Varying a minibinder against a BLUF domain-containing protein

The target is a BLUF domain-containing protein from Halothiobacillus.

Target sequence: MLVRLLYVSKVSGHVGHDDVRMILAASQRNNGARGVSGLLMFNSGHFLQWLEGERRAVSERFARILQDERHTDVVIVDFAEVEARQFTDWQMGYLGEGSLNRDLFYRFSATEVFNPYALSGASAVALMLAARERARLLKSA

Starting minibinder: GKSLKELIEELLEIAEESDEESDEEVVVEVKDPENGPMPAIIPGGTPAERVKDALMALAVAAESGFSEEALKALAEKFVKVLQQ

In silico complex, binder last:
């Protein structure tokens, strides 16, 4: 069963040696996350991530995110069974701070203030699809 | 070559060398035969901010099951790009 899960979280912690340990530990786990595709966006101290794939694989990936100390206040903003993947160009993309411009966010939000917790599920989906298109354009430039 | 740990430590050193902002957005991509490509877009900012984004991208790649060889390649690209 193919599913989509979008979550929002706050980013906690500082860049340092804990990041080294966490990255190395993740690389050594050799977990079965290969069937999970999507996009992670970091903006204004928040993560917004799209995870899609087989239901068990997405659930297991999300469970690891809940245990990751870099994430706090994790909230699922959308979950659905889907007929097809939306991320077929790459496995998992990353958009760093500032990749989302203000005009793009305002198209999907009731206010100009960036608050991803206030997005409806449909607005979060649309925002992340727009972010996907921005990533596609930047790759091809 | 350098280990993944050594490359991440080089990134941390870059974060400490300067507080001079860059307005250059960079695109780095790594490919893994079993996982396909992973693009990472690192916006402009201070070295610390840009290294933070690079480390987040590495963490995402590691959690997504990219091989150690792909992670090293990604880290090498970040070191090269962010030292400029």
């Amino acid at each position: 069963m193919l599913v989509r899960l979008l979550y929002v979280s706050k980013v906690s912690g500082h860049v340092g040696h804990d990041d080294v340990r966490m990255i190395l530990a993740a690389s050594q786990r050799n977990n079965g996350a290969r069937g999970v595709s999507g996009l992670l966006m970091f903006n204004s101290g928040h993560f917004l991530q799209w995870l899609e794939g087989e239901r068990r694989a997405v659930s297991e990936r999300f469970a690891r995110i809940l245990q990751d100390e870099r994430h706090t206040d994790v909230v699922i903003v959308d979950f659905a069974e889907v007929e097809a993947r939306q991320f077929t160009d790459w496995q998992m993309g990353y958009l760093g701070e500032g990749s989302l411009n203000r005009d793009l966010f305002y198209r999907f939000s009731a206010t100009e203030v960036f608050n991803p917790y206030a997005l409806s599920g449909a607005s979060a989906v649309a925002l992340m699809l727009a972010a996907r298109e921005r990533a596609r354009l930047l790759k091809s430039a | 070559g350098k280990s993944l740990k050594e490359l991440i430590e080089e990134l941390l050193e870059i974060a400490e060398e300067s507080d001079e902002e860059s307005d250059e957005e960079v695109v780095v991509e790594v490919k893994d035969p079993e996982n396909g490509p992973m693009p990472a877009i690192i916006p402009g900012g201070t070295p610390a901010e840009r290294v933070k984004d690079a480390l987040m991208a590495l963490a995402v790649a590691a959690e997504s099951g990219f091989s150690e060889e792909a992670l090293k390649a990604l880290a090498e690209k970040f070191v090269k790009v962010l030292q400029q």

Every structure and effect described here is computed rather than measured, with each outcome drawn from a comparison of modelled interfaces.

The binder's Val60, in its second helix, rests against target Leu40 and Met92. What does V60D do?

Prediction: A large loss relative to the starting design, which remains the running best. The variant cannot be placed on the target with confidence. Burying a carboxylate among nonpolar side chains is probably too costly.

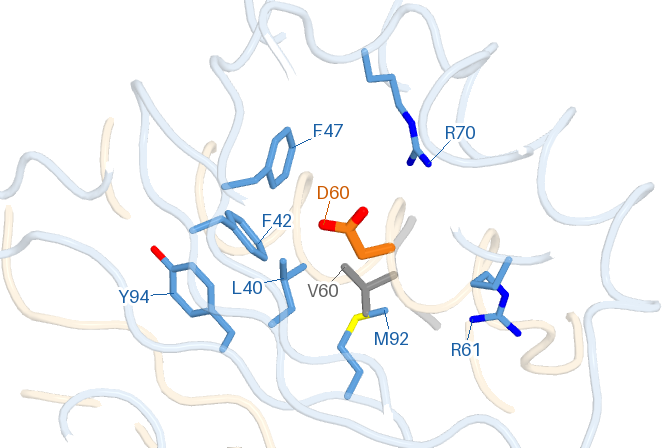
V60D near target Leu40, Met92 and Tyr94, with the old side chain gray, the new one orange and target residues blue. These views use one predicted model apiece and draw its polar contacts as dashes; the text counts only contacts that most of the models share.

On the binder's second strand, Ala40 touches target Tyr94. How does A40V fare?

Prediction: The substitution is tolerated but is not kept. Valine meets the same tyrosine while a few contacts elsewhere lapse, so the added bulk seems to buy nothing.

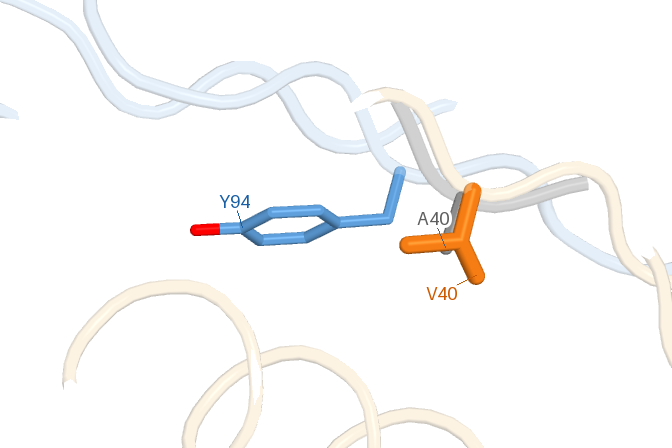
A40V beside target Tyr94.

Met38, on the same binder strand, lies against target Met92. What happens with M38F?

Prediction: Binding is stronger, and this variant becomes the running best. Phenylalanine keeps the contact with target Met92 and extends to Gly93 and Tyr94. A flat ring may cover this stretch of strand better than a flexible chain.

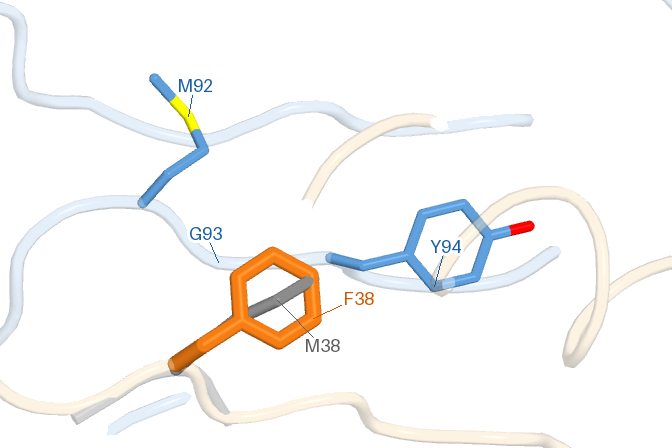
M38F with target Met92, Gly93 and Tyr94.

Binder Ile41 forms backbone hydrogen bonds with target Tyr94 and Gly96, and its side chain meets Leu95, Ala135 and Leu138. What follows from I41Q?

Prediction: The substitution weakens binding and is dropped. The backbone pairing survives and glutamine adds a hydrogen bond to the backbone of target Gly96, but it loses Ala135 and Leu138. The polar bond apparently cannot repay the lost hydrophobic packing.

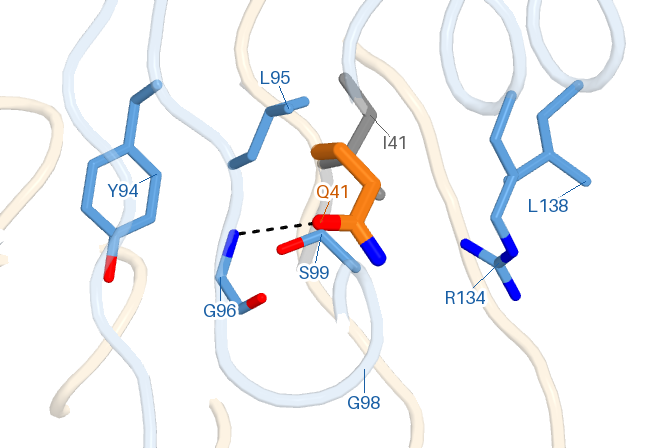
I41Q among target Tyr94, Leu95, Gly96 and Leu138.

Binder Glu34 forms a salt bridge with target Arg34, and binder Asn35 touches target Gln91. The binder's Ala59 grazes target Ile23 and Arg70, and its Gly65 grazes target Asn30 and Ala33. What do E34I, N35H, A59L and G65A do together?

Prediction: They are strongly deleterious, and none is retained. Leucine packs against target Met22, Ile23 and Arg70, and histidine keeps Gln91. The salt bridge goes, however, as does a flexible loop glycine. Either could matter, but the effects cannot be separated.

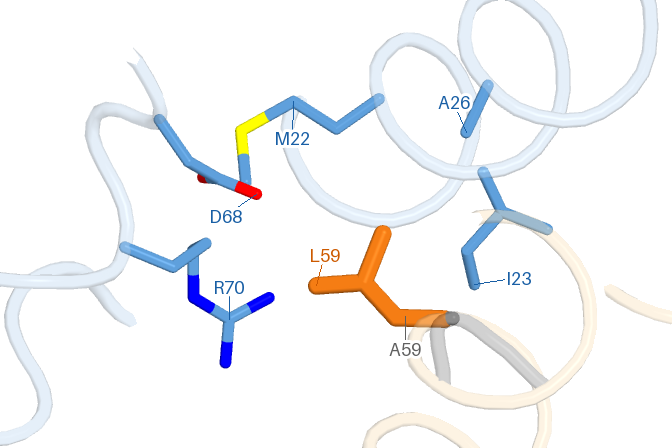
A59L near target Met22, Ile23 and Arg70.

Return to binder Ile41, which lies against target Leu95, Ala135 and Leu138. What about I41V?

Prediction: The effect is neutral, so isoleucine stays. Valine gives up target Ala135 but preserves Leu95, Leu138 and the backbone pairing. Set beside glutamine, this suggests that nonpolar character matters more here than exact length.

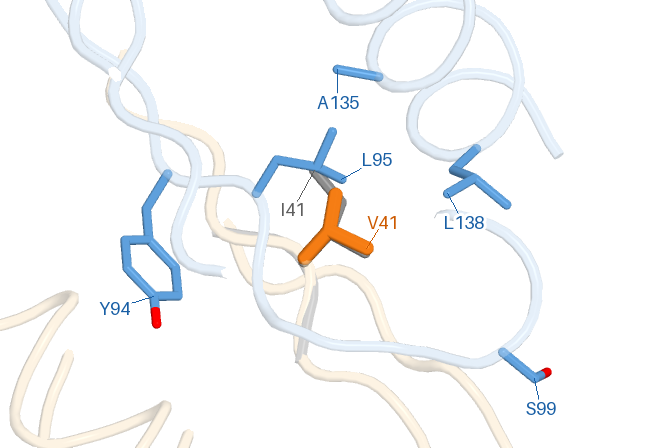
I41V with target Leu95, Ala135 and Leu138.

Ala57, in the binder's second helix, sits against target Tyr94. What is the effect of A57I?

Prediction: Binding is far weaker, and the variant is discarded. No reliable bound arrangement emerges. There may be no room for a branched side chain where the helix approaches the tyrosine.

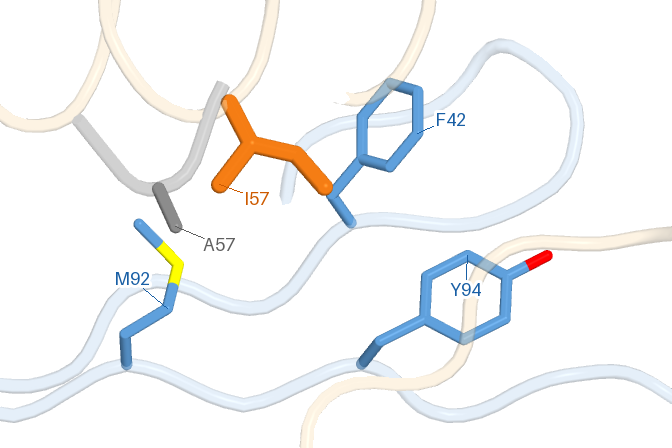
A57I near target Phe42, Met92 and Tyr94.

Late in that helix, binder Ser64 hydrogen-bonds to target Arg61 and touches Met92. How does S64P compare?

Prediction: It is severely damaging, so serine remains. Proline touches target Arg61 and gains a backbone hydrogen bond with Ala33, but the bond to Arg61 disappears. Lacking an amide hydrogen, proline may also distort the end of the helix.

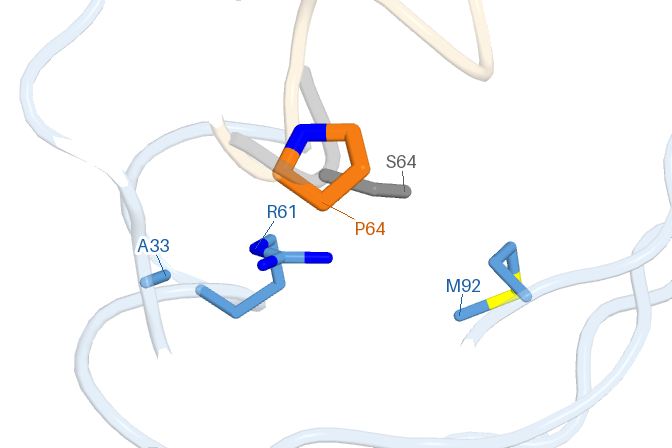
S64P with target Ala33, Arg61 and Met92.

From the binder's third helix, Leu71 reaches target Ser27. What does L71V change?

Prediction: There is neither a clear gain nor a clear loss, and leucine stays. Valine only brushes target Ile23, while binder Ala62 picks up Ser27. The leucine's contact appears dispensable.

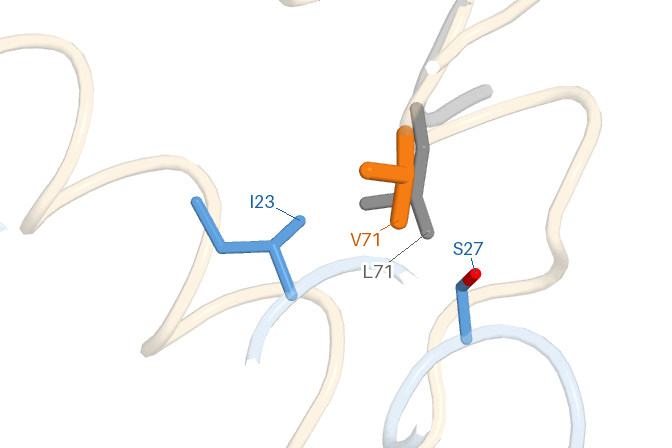
L71V near target Ile23 and Ser27.

Binder Ala62, in the second helix, faces target Ala26. What comes of A62F?

Prediction: A loss, and the running best stands. The ring touches target Ile23 as well as Ala26, but binder Ile8, Leu55 and Leu58 all lose Ile23. It seems to gain its contact at its neighbours' expense.

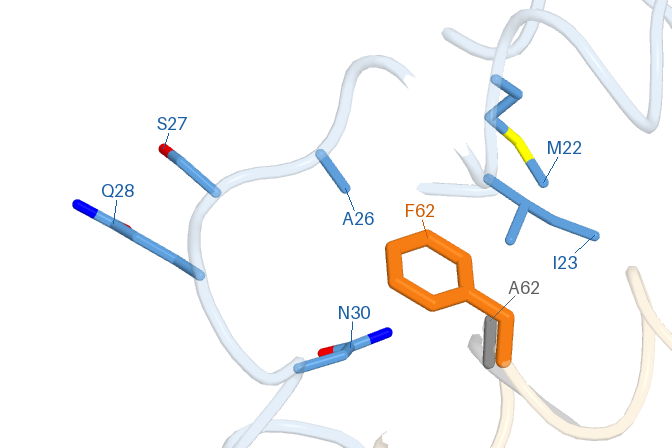
A62F beside target Ile23, Ala26 and Ser27.

On the binder, Asn35 touches target Gln91, and Pro37 meets target Trp90 and Gln91. Binder Ile41 lies on target Leu95, Ala135 and Leu138, and binder Ser64 bonds to target Arg61. What results from N35Y, P37Y, I41W and S64W?

Prediction: Together they weaken binding and are set aside. The tyrosines hydrogen-bond to target Arg34 and Lys139. Binder Trp41 reaches target Trp90 but loses Leu138, and binder Trp64 spreads across target Ala33, Val36 and Leu51 without the bond to Arg61. A longer list of contacts need not mean a better fit, though no single ring can be blamed.

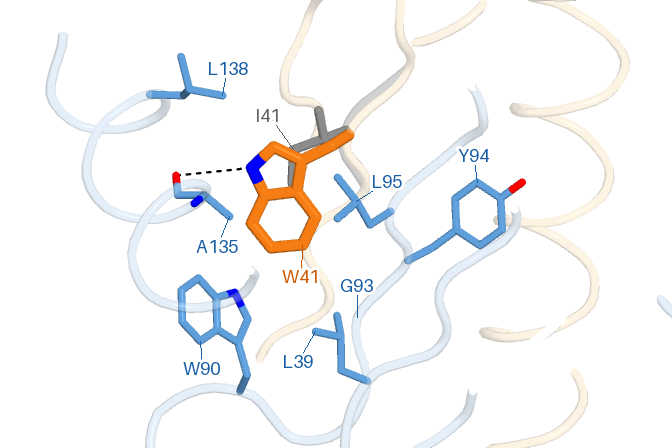
I41W among target Trp90, Tyr94, Leu95 and Ala135.

Consider binder Leu71 again, against target Ser27. What does L71F bring?

Prediction: Binding is weaker, so the substitution is dropped. Phenylalanine still touches target Ser27, but binder Phe38 loses target Tyr94. Since valine is tolerated, extra bulk may be unsettling the fit, although the local contacts do not show how.

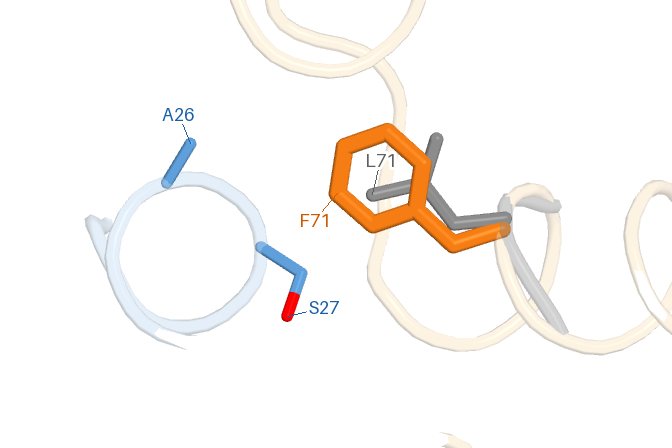
L71F beside target Ala26 and Ser27.

Pro43, in the loop after the binder's second strand, lies along target Gly96, Glu97 and Gly98. How does P43L turn out?

Prediction: It is neutral and is not carried forward. The binder shifts, and leucine meets target Phe42 and Tyr94 instead. One set of contacts may simply be traded for another of similar worth.

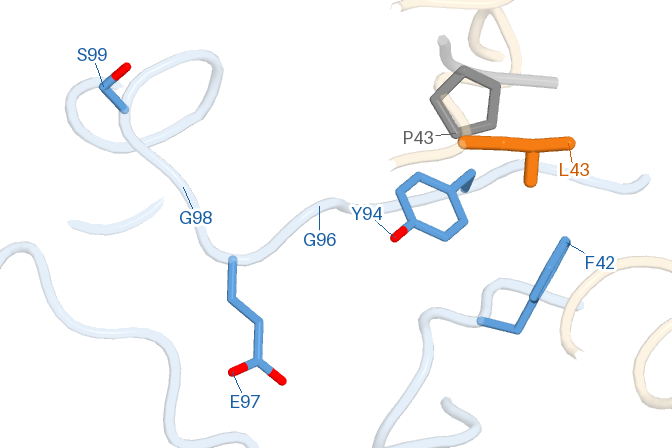
P43L with target Phe42, Tyr94 and Gly96 to Ser99.

Back at binder Ala62, opposite target Ala26, what happens with A62S?

Prediction: The substitution is deleterious, and alanine stays. Serine loses target Ala26 and makes only glancing contact with Met22, Ile23 and Ser27. With phenylalanine also unfavorable, the site appears to prefer something both small and nonpolar.

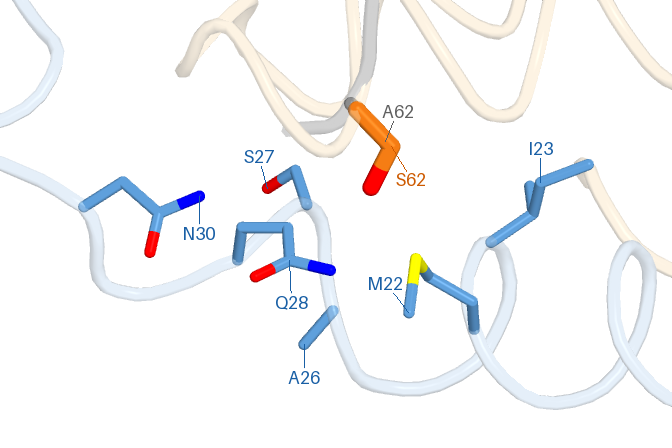
A62S near target Met22, Ile23, Ala26 and Ser27.

Met56, in the binder's second helix, contacts target Val11, Phe42, Phe47 and Tyr94. What does M56Q do?

Prediction: It is advantageous and gives a new running best. Glutamine lets go of target Val11 but still lies against the aromatic rings, and it adds a hydrogen bond to Tyr94. A polar group can probably pay its way in a hydrophobic patch when it finds a partner and preserves most of the packing.

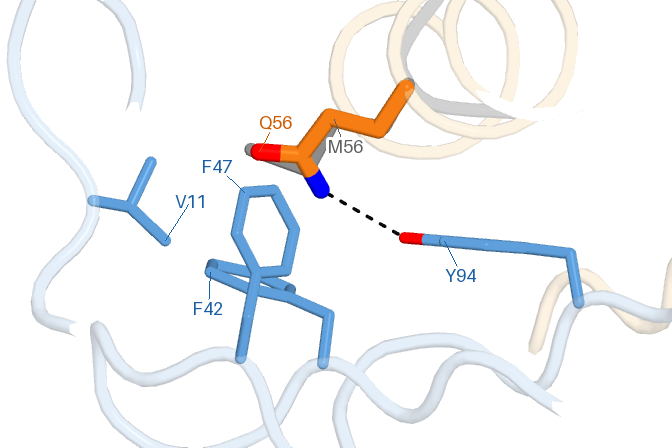
M56Q with target Val11, Phe42, Phe47 and Tyr94.

Binder Pro37 and Pro39 both touch target Trp90, and their backbones bond to target Gln91 and Tyr94 respectively. The binder's Ala59 skims target Ile23 and Arg70, and its Phe66 rests on target Gln91. What is the effect of P37S, P39L, A59M and F66Y?

Prediction: A large gain, and all four enter the running best. Serine keeps the backbone bond to target Gln91. Leucine adds one to target Met92, plausibly because it has the amide hydrogen that proline lacks. Methionine packs against target Met22, Ile23 and Ala26, while tyrosine hydrogen-bonds to the backbone of Met92. Better strand pairing and fuller packing may both contribute, but the credit belongs to the group.

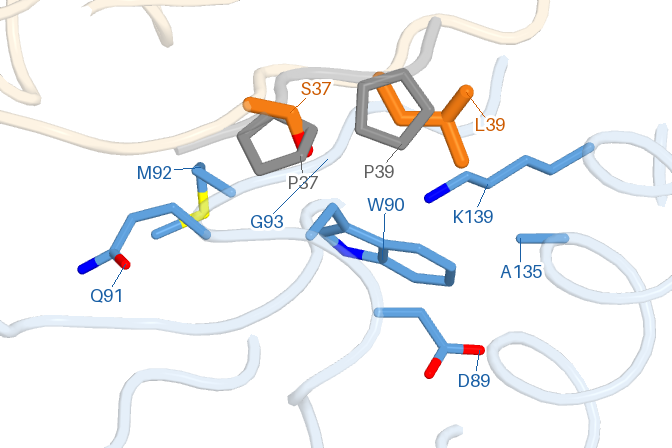
P39L and P37S along target Trp90, Gln91 and Met92, with Lys139 nearby.

Leu55, in the binder's second helix, touches target Asp19 and Ile23. How does L55F fare?

Prediction: It is tolerated, with no clear benefit, so leucine remains. The ring retains both partners and adds target Val15. This spot seems to have room for bulk without rewarding it.

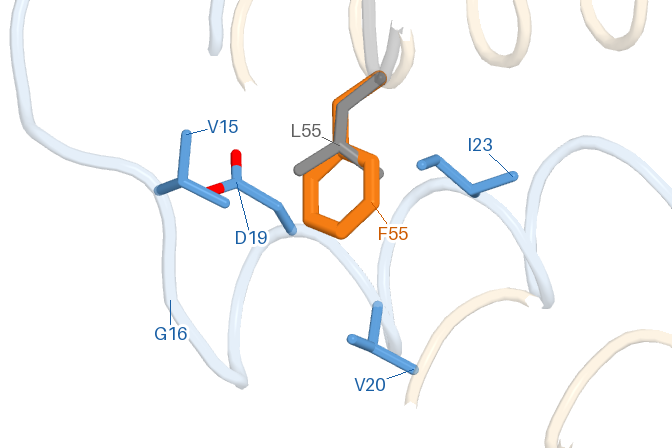
L55F near target Val15, Asp19 and Ile23.

Binder Glu34 and Ala40 now just brush target Arg34 and Tyr94 respectively. Binder Ser37 pairs with the backbone of target Gln91, and binder Ala62 meets target Ala26 and Ser27. What do E34D, S37L, A40V and A62Y produce?

Prediction: Binding is much weaker, and the set is discarded. Aspartate touches target Arg34, leucine adds Trp90, valine stays marginal, and tyrosine keeps Ala26 but loses Ser27. The earlier loss with phenylalanine makes binder Tyr62 a suspect, though this variant does not isolate it.

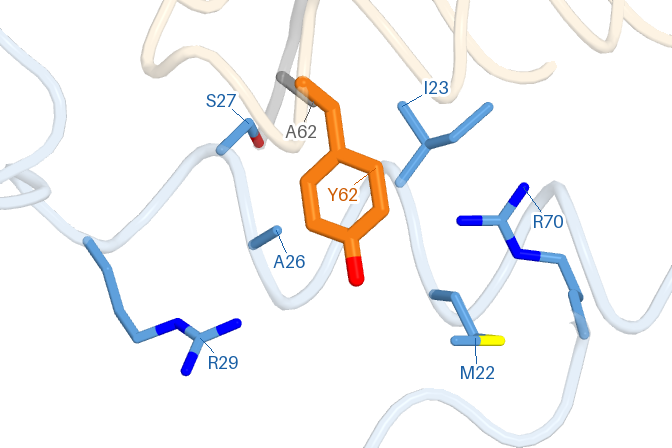
A62Y beside target Ile23, Ala26 and Ser27.

The binder's Lys5 touches target Leu24, and its Val60 touches target Leu40. Binder Asp53 bonds to target Tyr94 and the backbone of Glu97, and binder Ser64 bonds to target Arg61. What follows from K5H, D53S, V60M and S64N?

Prediction: The combination is heavily damaging and is not kept. Histidine adds target Val20, and asparagine still bonds to Arg61. Serine keeps target Tyr94 but loses Gly96 and Glu97. Methionine reaches target Phe47 and Tyr94, while binder Gln56 loses Phe47. Crowding and a weaker hold on the target's loop are both possible causes.

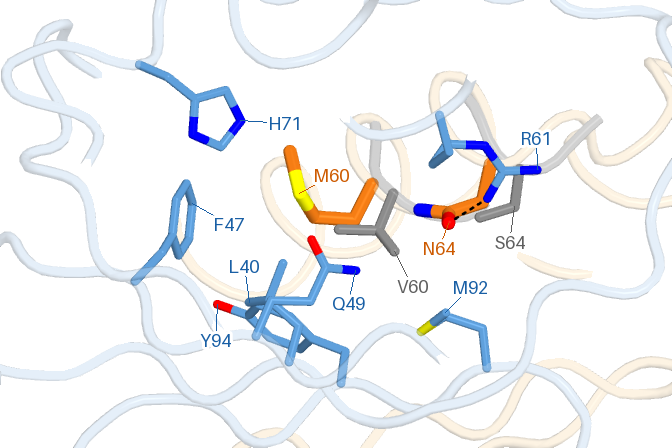
S64N and V60M near target Leu40, Phe47, Arg61, Met92 and Tyr94.

The best design overall carries P37S, M38F, P39L, M56Q, A59M and F66Y. Its predicted binding is far stronger than the starting design's, and its interface is modelled with confidence.

Final minibinder: GKSLKELIEELLEIAEESDEESDEEVVVEVKDPENGSFLAIIPGGTPAERVKDALQALMVAAESGYSEEALKALAEKFVKVLQQ

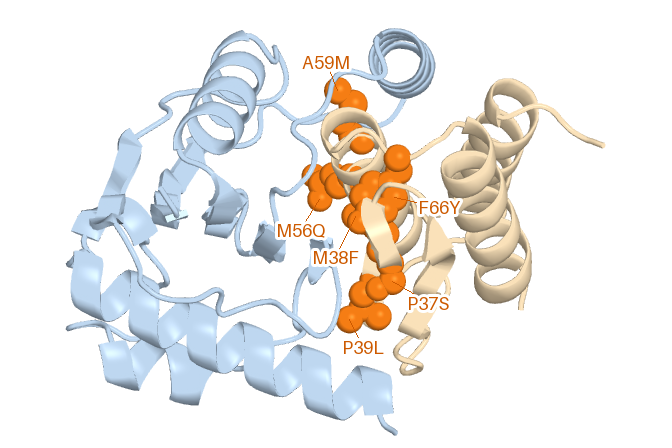
The final complex, with the target pale blue, the binder pale orange and side chains that differ from the start as orange spheres.

So what does this target want? The predictions favor a binder strand, positions 37 to 41, that pairs with the target's backbone from Gln91 to Gly96. An aromatic ring suits binder position 38, and isoleucine or valine suits 41, facing target Leu95 and Leu138. Binder Ser37, Leu39, Met59 and Tyr66 are favored as a set, bringing backbone hydrogen bonds and packing against the target helix around Ile23.

On the binder's second helix, the predictions favor glutamine at 56 to bond with target Tyr94, alanine at 57 and 62, and nonpolar valine at 60. Binder Asp53 and Ser64 hydrogen-bond to target Tyr94 and Arg61, though their individual worth is uncertain. Binder positions 40, 43 and 55 tolerate the replacements tried, and 71 accepts a smaller side chain. The binder changes to avoid are aspartate at 60, glutamine at 41, bulk at 57, 62 or 71, serine at 62 and proline at 64.